The starting design was a 125-residue nanobody modelled against a CdiI immunity protein domain-containing protein from Enterobacterales. It sat across a target strand, the loop after it and a neighboring helix. Every structure and binding effect described here was computed, not measured.

Target sequence: MFIVYLWDKVVGESITALEDFPGNESFLIRDDRCRYPLLSELSNCDMEIFSDEQLGELREEISNLMRYELSGQDVQDYLLSVIALIDQADSDSKSILFSPF

Starting nanobody: DVQLVESGGGLVQPGGSLRLSCAASGRTSRTLMMGWFRQAPGKEREFVVAIKIRSSTPDAVSLEGRFTISRDNAKNTVYLQINSLRPEDTAVYYCASAPILLRSGYTTPEFYNYWGQGTLVTVSS

This is the structural model for those sequences.
């Protein structure tokens, strides 16, 4: 399970985290590097941090997941939360951290 | 977008009770959390209570036990019940909604995207 954090890189701490969604690695990890250059970097072995201009790209990749790849209200609500957290990170000049731990 | 309309504010005596309502309309499919904040004169906006809207398990988080939130999803409405009212509860009470489900920390106003106009609650002897 990925835990998705609003992350402050300067102090090295999480500000907040999204609600747990068990099994989210099954739809967050993408293997299509052409369509999903950022989400394809996710793995069960490492944390990934996205910042700055990557936030706009990540937002678009999450939106494309919602539109083209996935259905189900619970998954859609979770991905909506991911988008909202990305928007907050962009507004506050913070980062998004995906942690498999 | 989402429009929020609060009602039920007014003048009450200490020890009394009050029920506030917040009706949501518009693009409510993106509303995942609704909550209540309050702002007393000269103070910052303070978290009171919040609830998940579409969860099958309605989880609520509250500042203290005198504040109870409930929801009526058929009406897109949440209610704040305030019991044992005290003069320090005097404030403008704001309804807010957010398109985000957090592990914790629903107390931060910046995670809420839409706000009502507020309803005044005055507690006086």
């Amino acid at each position: 399970m990925f835990i998705v954090y609003l992350w402050d890189k300067v102090v090295g701490e999480s500000i907040t985290a999204l609600e747990d969604f068990p099994g989210n690695e099954s739809f967050l990890i993408r293997d299509d590097r052409c369509r999903y250059p950022l989400l394809s970097e996710l793995s069960n072995c490492d944390m990934e941090i996205f910042s700055d201009e990557q936030l706009g790209e990540l937002r678009e990749e999450i939106s494309n997941l919602m539109r083209y790849e996935l259905s189900g209200q619970d998954v859609q609500d979770y991905l909506l939360s991911v988008i909202a957290l990305i928007d907050q990170a962009d507004s506050d000049s913070k980062s998004i951290l995906f942690s498999p731990f | 977008d989402v429009q929020l309309v609060e009602s039920g504010g007014g003048l009450v005596q200490p020890g009394g009770s009050l029920r506030l309502s917040c009706a949501a309309s518009g693009r409510t499919s993106r509303t995942l959390m609704m909550g209540w904040f309050r702002q007393a004169p000269g103070k910052e906006r303070e978290f009171v209570v919040a609830i998940k809207i579409r969860s099958s398990t309605p989880d609520a988080v509250s500042l203290e036990g005198r504040f109870t939130i409930s929801r009526d999803n058929a009406k897109n409405t949440v209610y704040l019940q305030i019991n044992s009212l005290r003069p320090e509860d005097t404030a403008v009470y704001y309804c807010a909604s957010a398109p985000i489900l957090l592990r914790s920390g629903y107390t931060t106003p910046e995670f809420y995207n839409y706000w009502g106009q507020g309803t005044l609650v005055t507690v006086s002897s």

Numbering runs sequentially along each chain, without an antibody scheme. CDR3 supplied most of the interface. Its L101 and R103 made backbone-to-backbone hydrogen bonds with target E19 and A17, while I100 and F111 added nonpolar packing. From CDR2, K52 and R54 formed salt bridges with target E19 and D77, and from CDR1, R30 and L32 leaned on the helix around target L80.

The first candidate, F111G, was far inferior by the score. In the parent sequence, meaning the best design so far, this CDR3 ring rested against target L6, T16 and Q88. With glycine, the nanobody could not be placed reliably, suggesting that the starting interface depended on that packing.

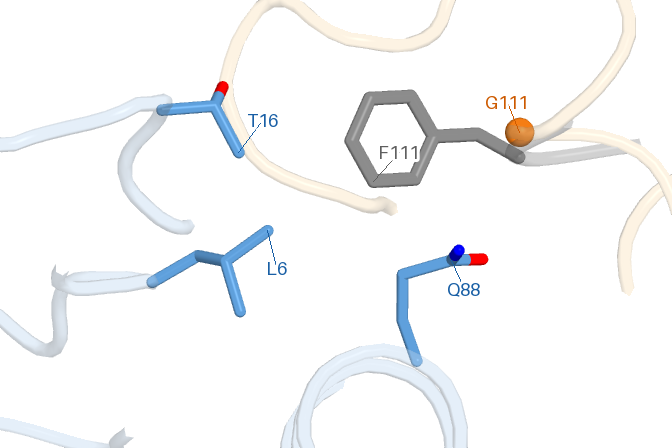
F111G is laid onto the earlier pose near target L6, T16 and Q88, with the old side chain gray, the new residue orange and target residues blue. These views use one predicted model apiece and draw its polar contacts as dashes; the description keeps to bonds found in a majority of the models.

L102K+S104Q+E110L was predicted to be very harmful. Binder L102 had grazed target residues 16 to 19 and L85, S104 had made a backbone hydrogen bond to T16, and E110 had just reached Q88. No dependable complex emerged, so the three CDR3 replacements could not be judged separately.

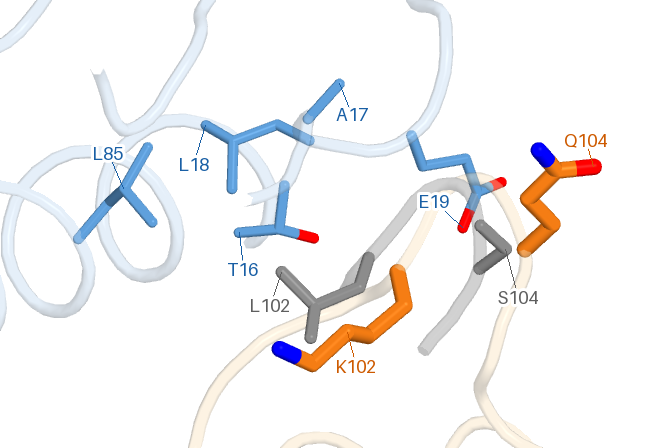
L102K and S104Q are shown with target T16 through E19 and L85.

With L32D+L101Y+R103L, predicted affinity fell steeply. Leucine could not keep binder R103's salt bridge to target D20, and aspartate at 32 would put a negative charge beside target D77. Either change, or the larger ring at 101 next to target E19, might explain why the pose became uncertain.

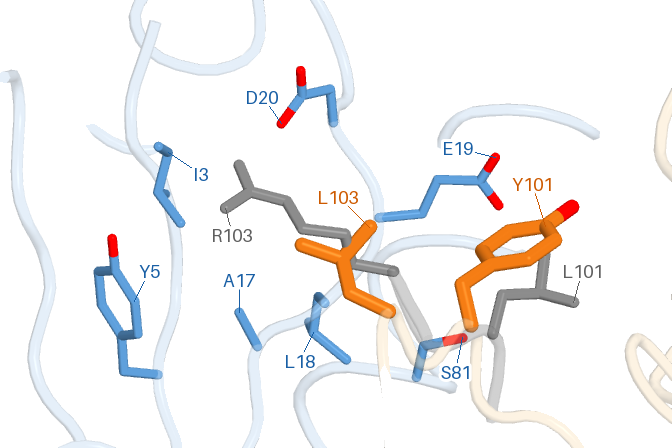
R103L and L101Y appear near target I3, A17, E19, D20 and S81.

The calculation strongly disfavored I100P. The isoleucine had nestled among target L18, S81, A84 and L85, and the variant had no convincing pose. Proline restricts the backbone, so it may have distorted CDR3 just ahead of the hydrogen bonds made by binder L101.

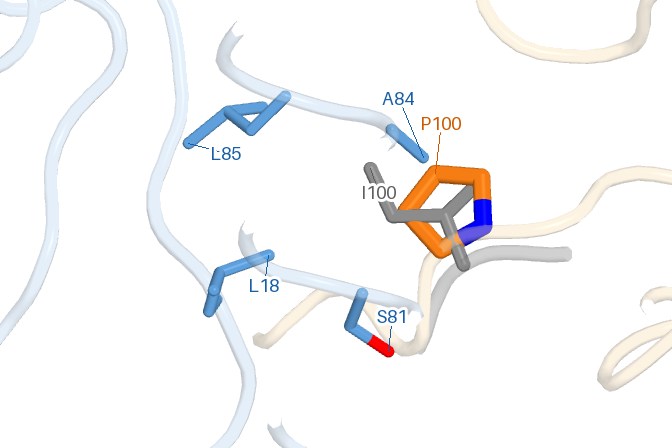
I100P is shown among target L18, S81, A84 and L85.

R30N+K52R+T108G was predicted to be helpful and became the parent sequence. Arginine at 52 kept the salt bridge to target E19, asparagine at 30 retained only a light touch on L80, and position 108 had no steady contact before or after. Binder R54 also gained packing against target Q73. Arginine's broader charged group may suit E19, but no single replacement could be credited.

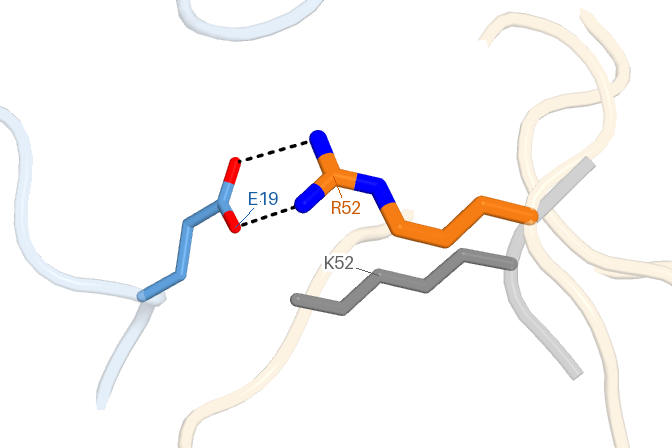
K52R is shown beside target E19.

R52S+R103Y+Y106F was predicted to be harmless but no improvement, so it was not kept. Serine hydrogen-bonded to target E19 in place of the salt bridge. Tyrosine at 103 lost the charge pair with target D20 but preserved the backbone bond to A17, and either ring at 106 lay against T16. Binder R54 traded target Q73 and D77 for F21, while L101 shifted its packing from E19 to D77. New contacts apparently offset the lost salt bridges.

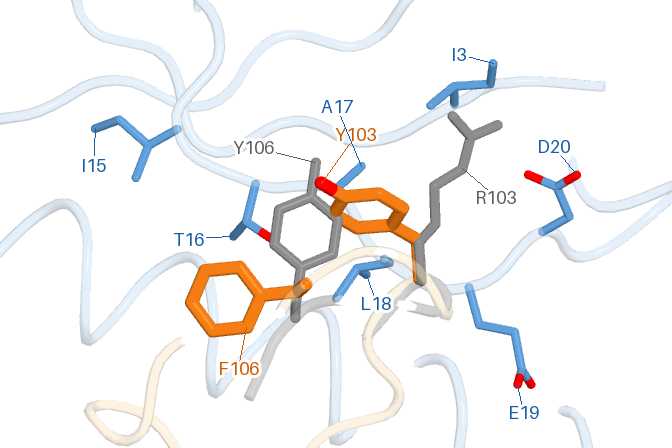
R103Y and Y106F appear with target I3 and I15 through D20.

P99E+L101Y+R103G was expected to hurt badly. Binder P99 had only skimmed the helix, but L101 and R103 had held target E19 and A17. Glycine removed the side chain that reached target I3 and D20 and may have loosened the loop, though there was no trustworthy pose to check.

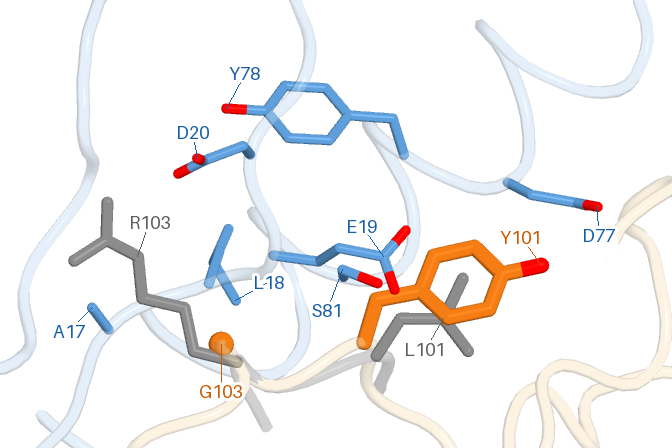
R103G and L101Y are shown near target A17, E19, D20, D77 and S81.

Predicted affinity rose with P99R+I100A+T107Y, and all three were carried forward. Arginine at 99 brushed the helix, now including target D87. Alanine at 100 kept only the packing on target S81, and tyrosine at 107 had no steady partner in this model. Binder R54 moved its packing from target Q73 to L80, and F111 came off T16. These contacts did not readily explain the gain.

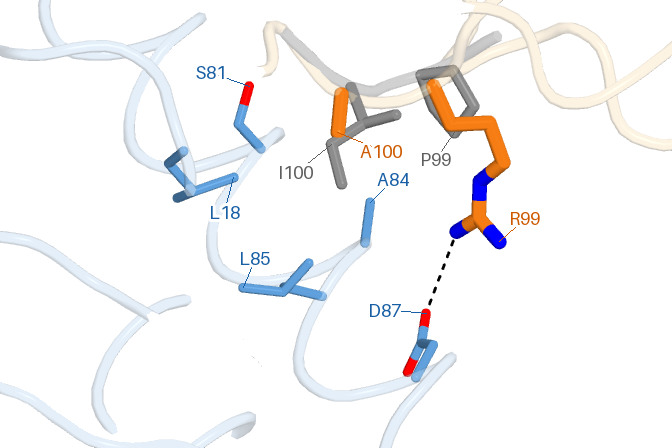
I100A and P99R appear with target L18, S81, A84, L85 and D87.

L32I+R52W+L102P was far inferior to the new parent sequence by the score. Binder L32 had lain against target D77, L80 and S81, whereas R52 and L102 had made only glancing contacts around E19. The pose became unreliable, with a reshaped side chain at 32, a lost charge at 52 and a proline between the backbone-bonding residues all plausible causes.

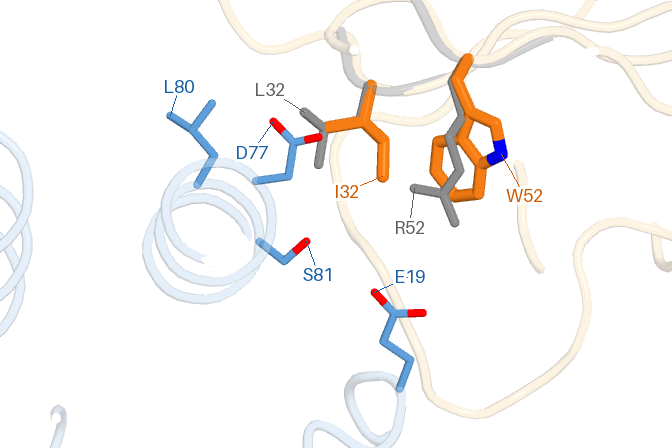
L32I and R52W are laid onto the earlier pose near target E19, D77, L80 and S81.

L32V+R99Y+L101I was also strongly disfavored by the calculation. The leucines facing target D77 and E19 both became beta-branched, moving bulk toward the backbone, and position 99 lost its charge near target D87. Without a credible model of the complex, their contributions remained unresolved.

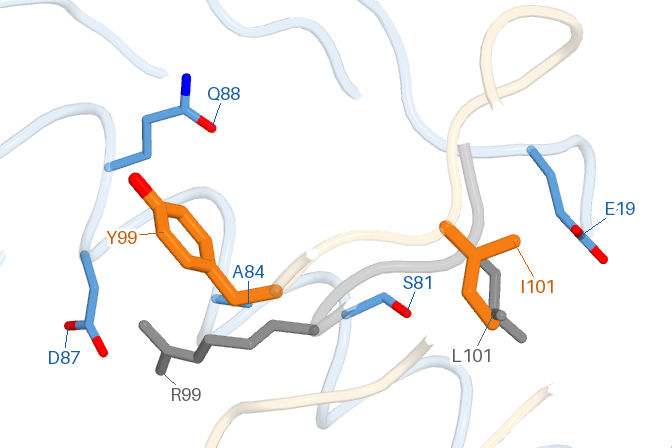
L101I and R99Y are shown with target E19, S81, A84, D87 and Q88.

For L32Q+T57R+A100L, predicted affinity dropped sharply. Binder L32 and A100 had both rested on the helix at target S81, while T57 in CDR2 had no lasting contact. Leucine may have been too large at 100 in this version of the loop, but no settled pose was available to confirm it.

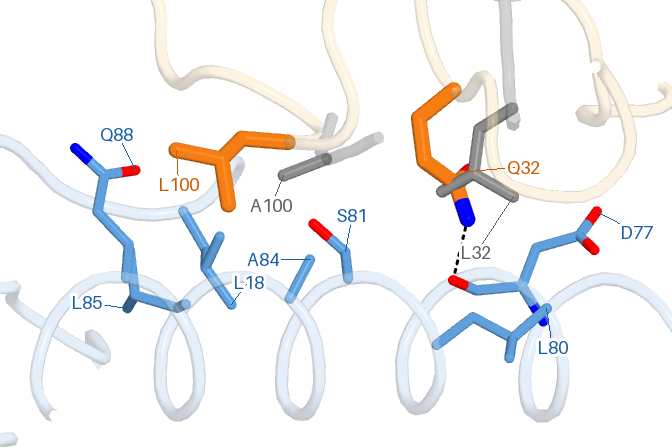
A100L and L32Q appear near target L18, D77, L80, S81 and A84.

F111G, tried again on the current parent sequence, was favored by the calculation and kept. Unlike in the starting design, the phenylalanine no longer had a steady target contact to lose. Glycine lightly touched target T16 and Q88, and binder E110 gained packing on I15, although L32 and R54 lost theirs on L80. Removing an idle ring may have let CDR3 settle closer to the strand.

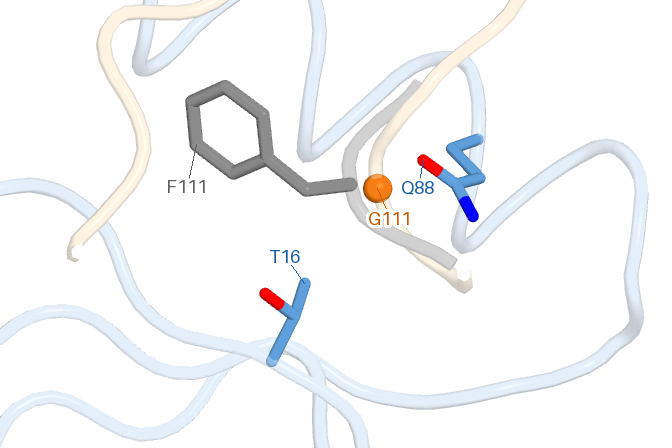
F111G is shown near target T16 and Q88, with the old binder laid onto the new pose.

L102N+Y107T+G111W was predicted to be very harmful. In the updated parent sequence, binder Y107 hydrogen-bonded to target S14 and lay along S14 through A17, a span threonine could hardly cover. Tryptophan also returned bulk to 111, and asparagine made the lightly contacting position 102 polar. Any of these could have contributed to the loss of a reliable pose.

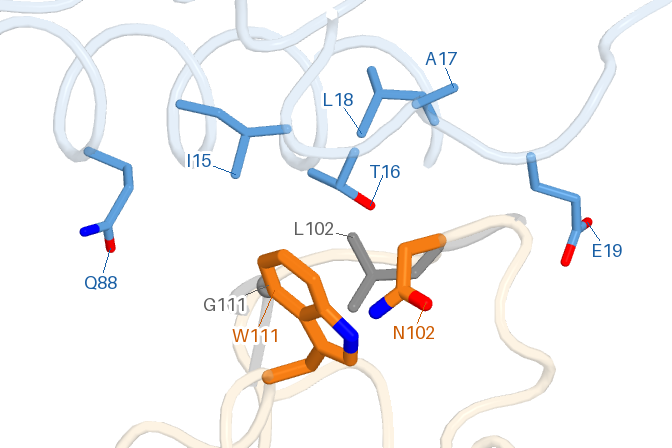
L102N and G111W appear with target I15 through E19 and Q88.

L32Q alone left predicted affinity about level and was not adopted. Leucine's packing on target D77 gave way to hydrogen bonds with the D77 backbone and S81. Binder R99 gained packing on target A84 and a salt bridge to D87, but also approached the like charge of target R59. Position 32 could evidently accept a neutral polar side chain with enough reach.

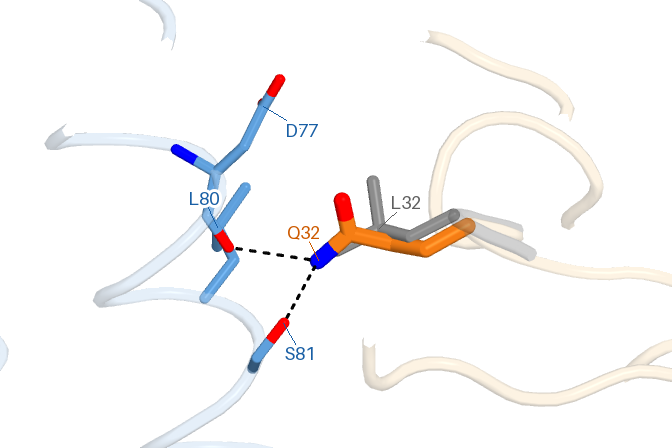
L32Q is shown against target D77, L80 and S81.

R52K+R103K+G111N was inferior by the score. The lysines kept the salt bridges to target E19 and D20, and asparagine added a hydrogen bond to T16. However, position 103 stopped packing on target I3, and binder E110 came off I15. Preserving the charges seemingly did not make up for that lost packing.

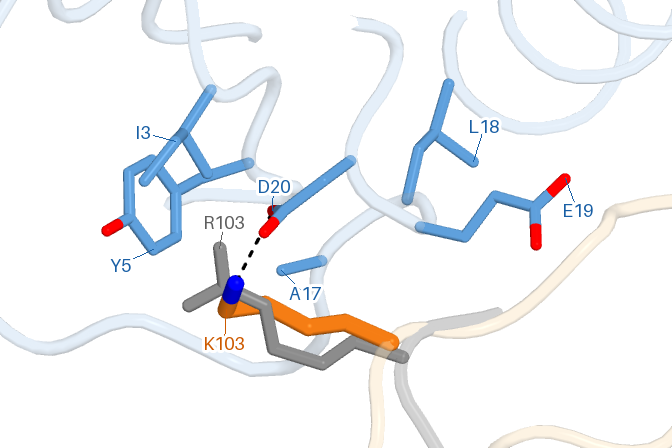
R103K appears with target I3, Y5 and A17 through D20.

L32V+R99K+L101A was expected to hurt greatly. It shortened the binder side chains that packed against target D77 and E19, while conserving the charge at 99. Alanine can in principle make the same backbone bonds as L101, but no well-defined complex remained to show whether it did.

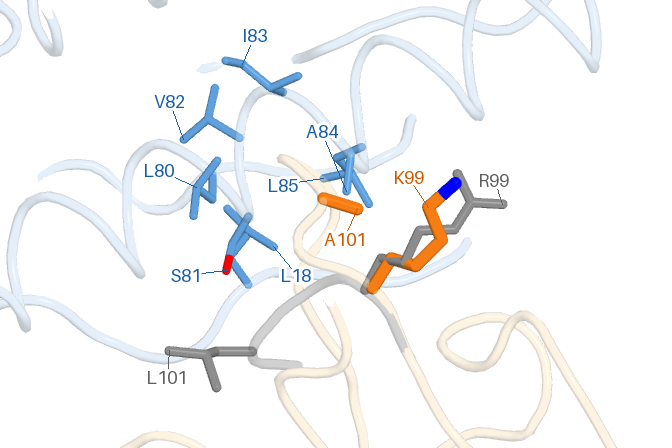
L101A and R99K are laid onto the earlier pose near target L18 and L80 through L85.

The calculation heavily disfavored A100L+S104T+Y107T. Leucine at 100 reached target L18, A84 and L85, binder L32 and L101 gained packing on S81, and position 104 stayed without a steady partner. Threonine at 107, however, lost the tyrosine's whole hold on target S14 through A17. That loss was the most visible explanation, though a cost from the other replacements could not be excluded.

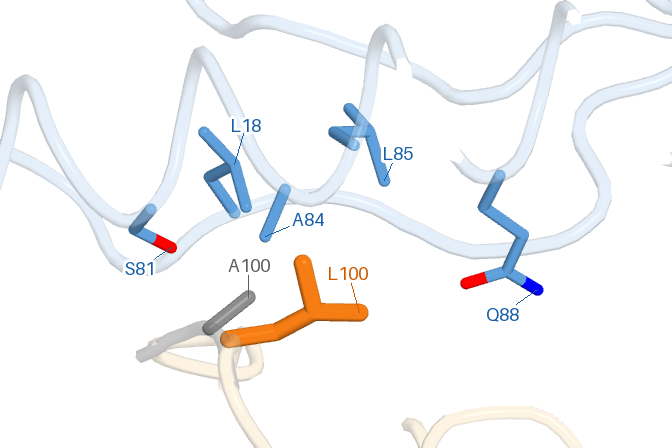
A100L is shown among target L18, S81, A84, L85 and Q88.

Predicted affinity fell a long way with R52M+R99L+A100F. Methionine could not form binder R52's salt bridge with target E19, and leucine removed a charge beside the helix. Phenylalanine may also have crowded the spot where alanine met target S81, but the placement was too uncertain to tell.

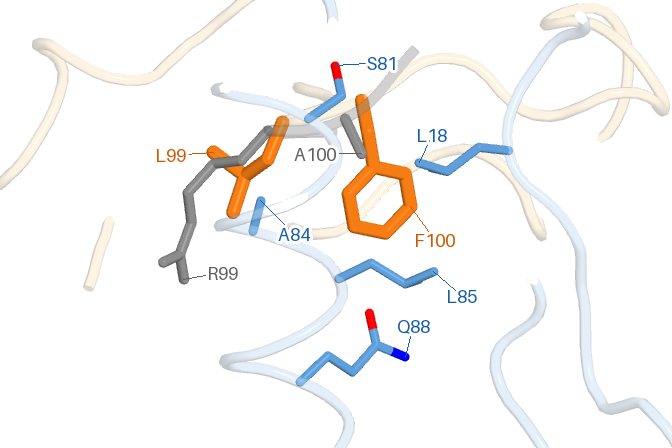
A100F and R99L appear near target L18, S81, A84, L85 and Q88.

L32V by itself was predicted to be very harmful. Valine lost the packing on target D77 and found no steady substitute, and a new salt bridge from binder R99 to target D87 did not compensate. Since glutamine had been tolerated, valine was probably too short or branched too near the backbone. It may likewise have burdened the earlier candidates that contained it.

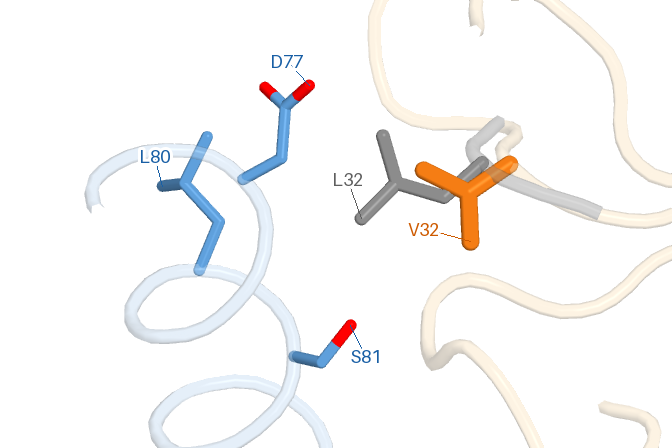
L32V is shown beside target D77, L80 and S81.

The best design overall was R30N+K52R+P99R+I100A+T107Y+T108G+F111G. It was far superior to the start by the score, and its interface was predicted with confidence.

Final nanobody: DVQLVESGGGLVQPGGSLRLSCAASGRTSNTLMMGWFRQAPGKEREFVVAIRIRSSTPDAVSLEGRFTISRDNAKNTVYLQINSLRPEDTAVYYCASARALLRSGYYGPEGYNYWGQGTLVTVSS

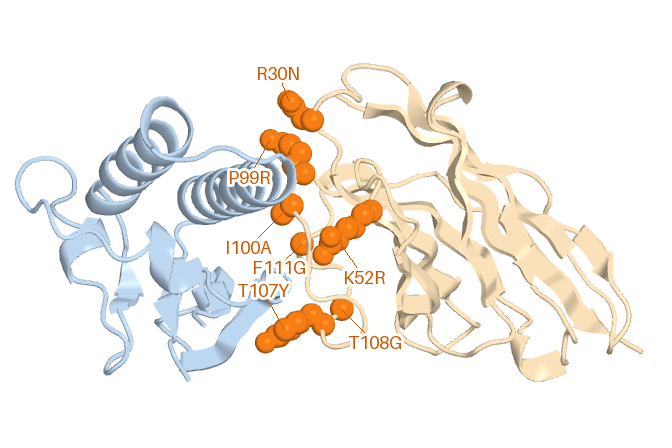
The whole final complex has the target in pale blue, the binder in pale orange and the side chains that differ from the start as orange spheres.

For this target, the predictions favored a CDR3 that paired its backbone with target E19 and A17 through binder positions 101 and 103. Leucine was the safest choice at 101, although its alternatives were only tried in combinations. Arginine at 103 offered both packing on target I3 and a salt bridge to D20, with tyrosine tolerated in one combination. The favored design also laid a tyrosine at 107 along target S14 through A17, set E110 against target I15 and Q88, and met the acidic E19 and D77 with arginines at 52 and 54. Against the helix, it used leucine at 32, where glutamine did about as well, and a small alanine at 100.

The clearest things to avoid were valine at binder position 32 and proline at 100. Combinations that enlarged A100, shortened Y107 or replaced L101 or L102 were also disfavored. Position 111 depended on its surroundings: the predictions favored phenylalanine while it packed on the target, and glycine once the ring had no steady contact.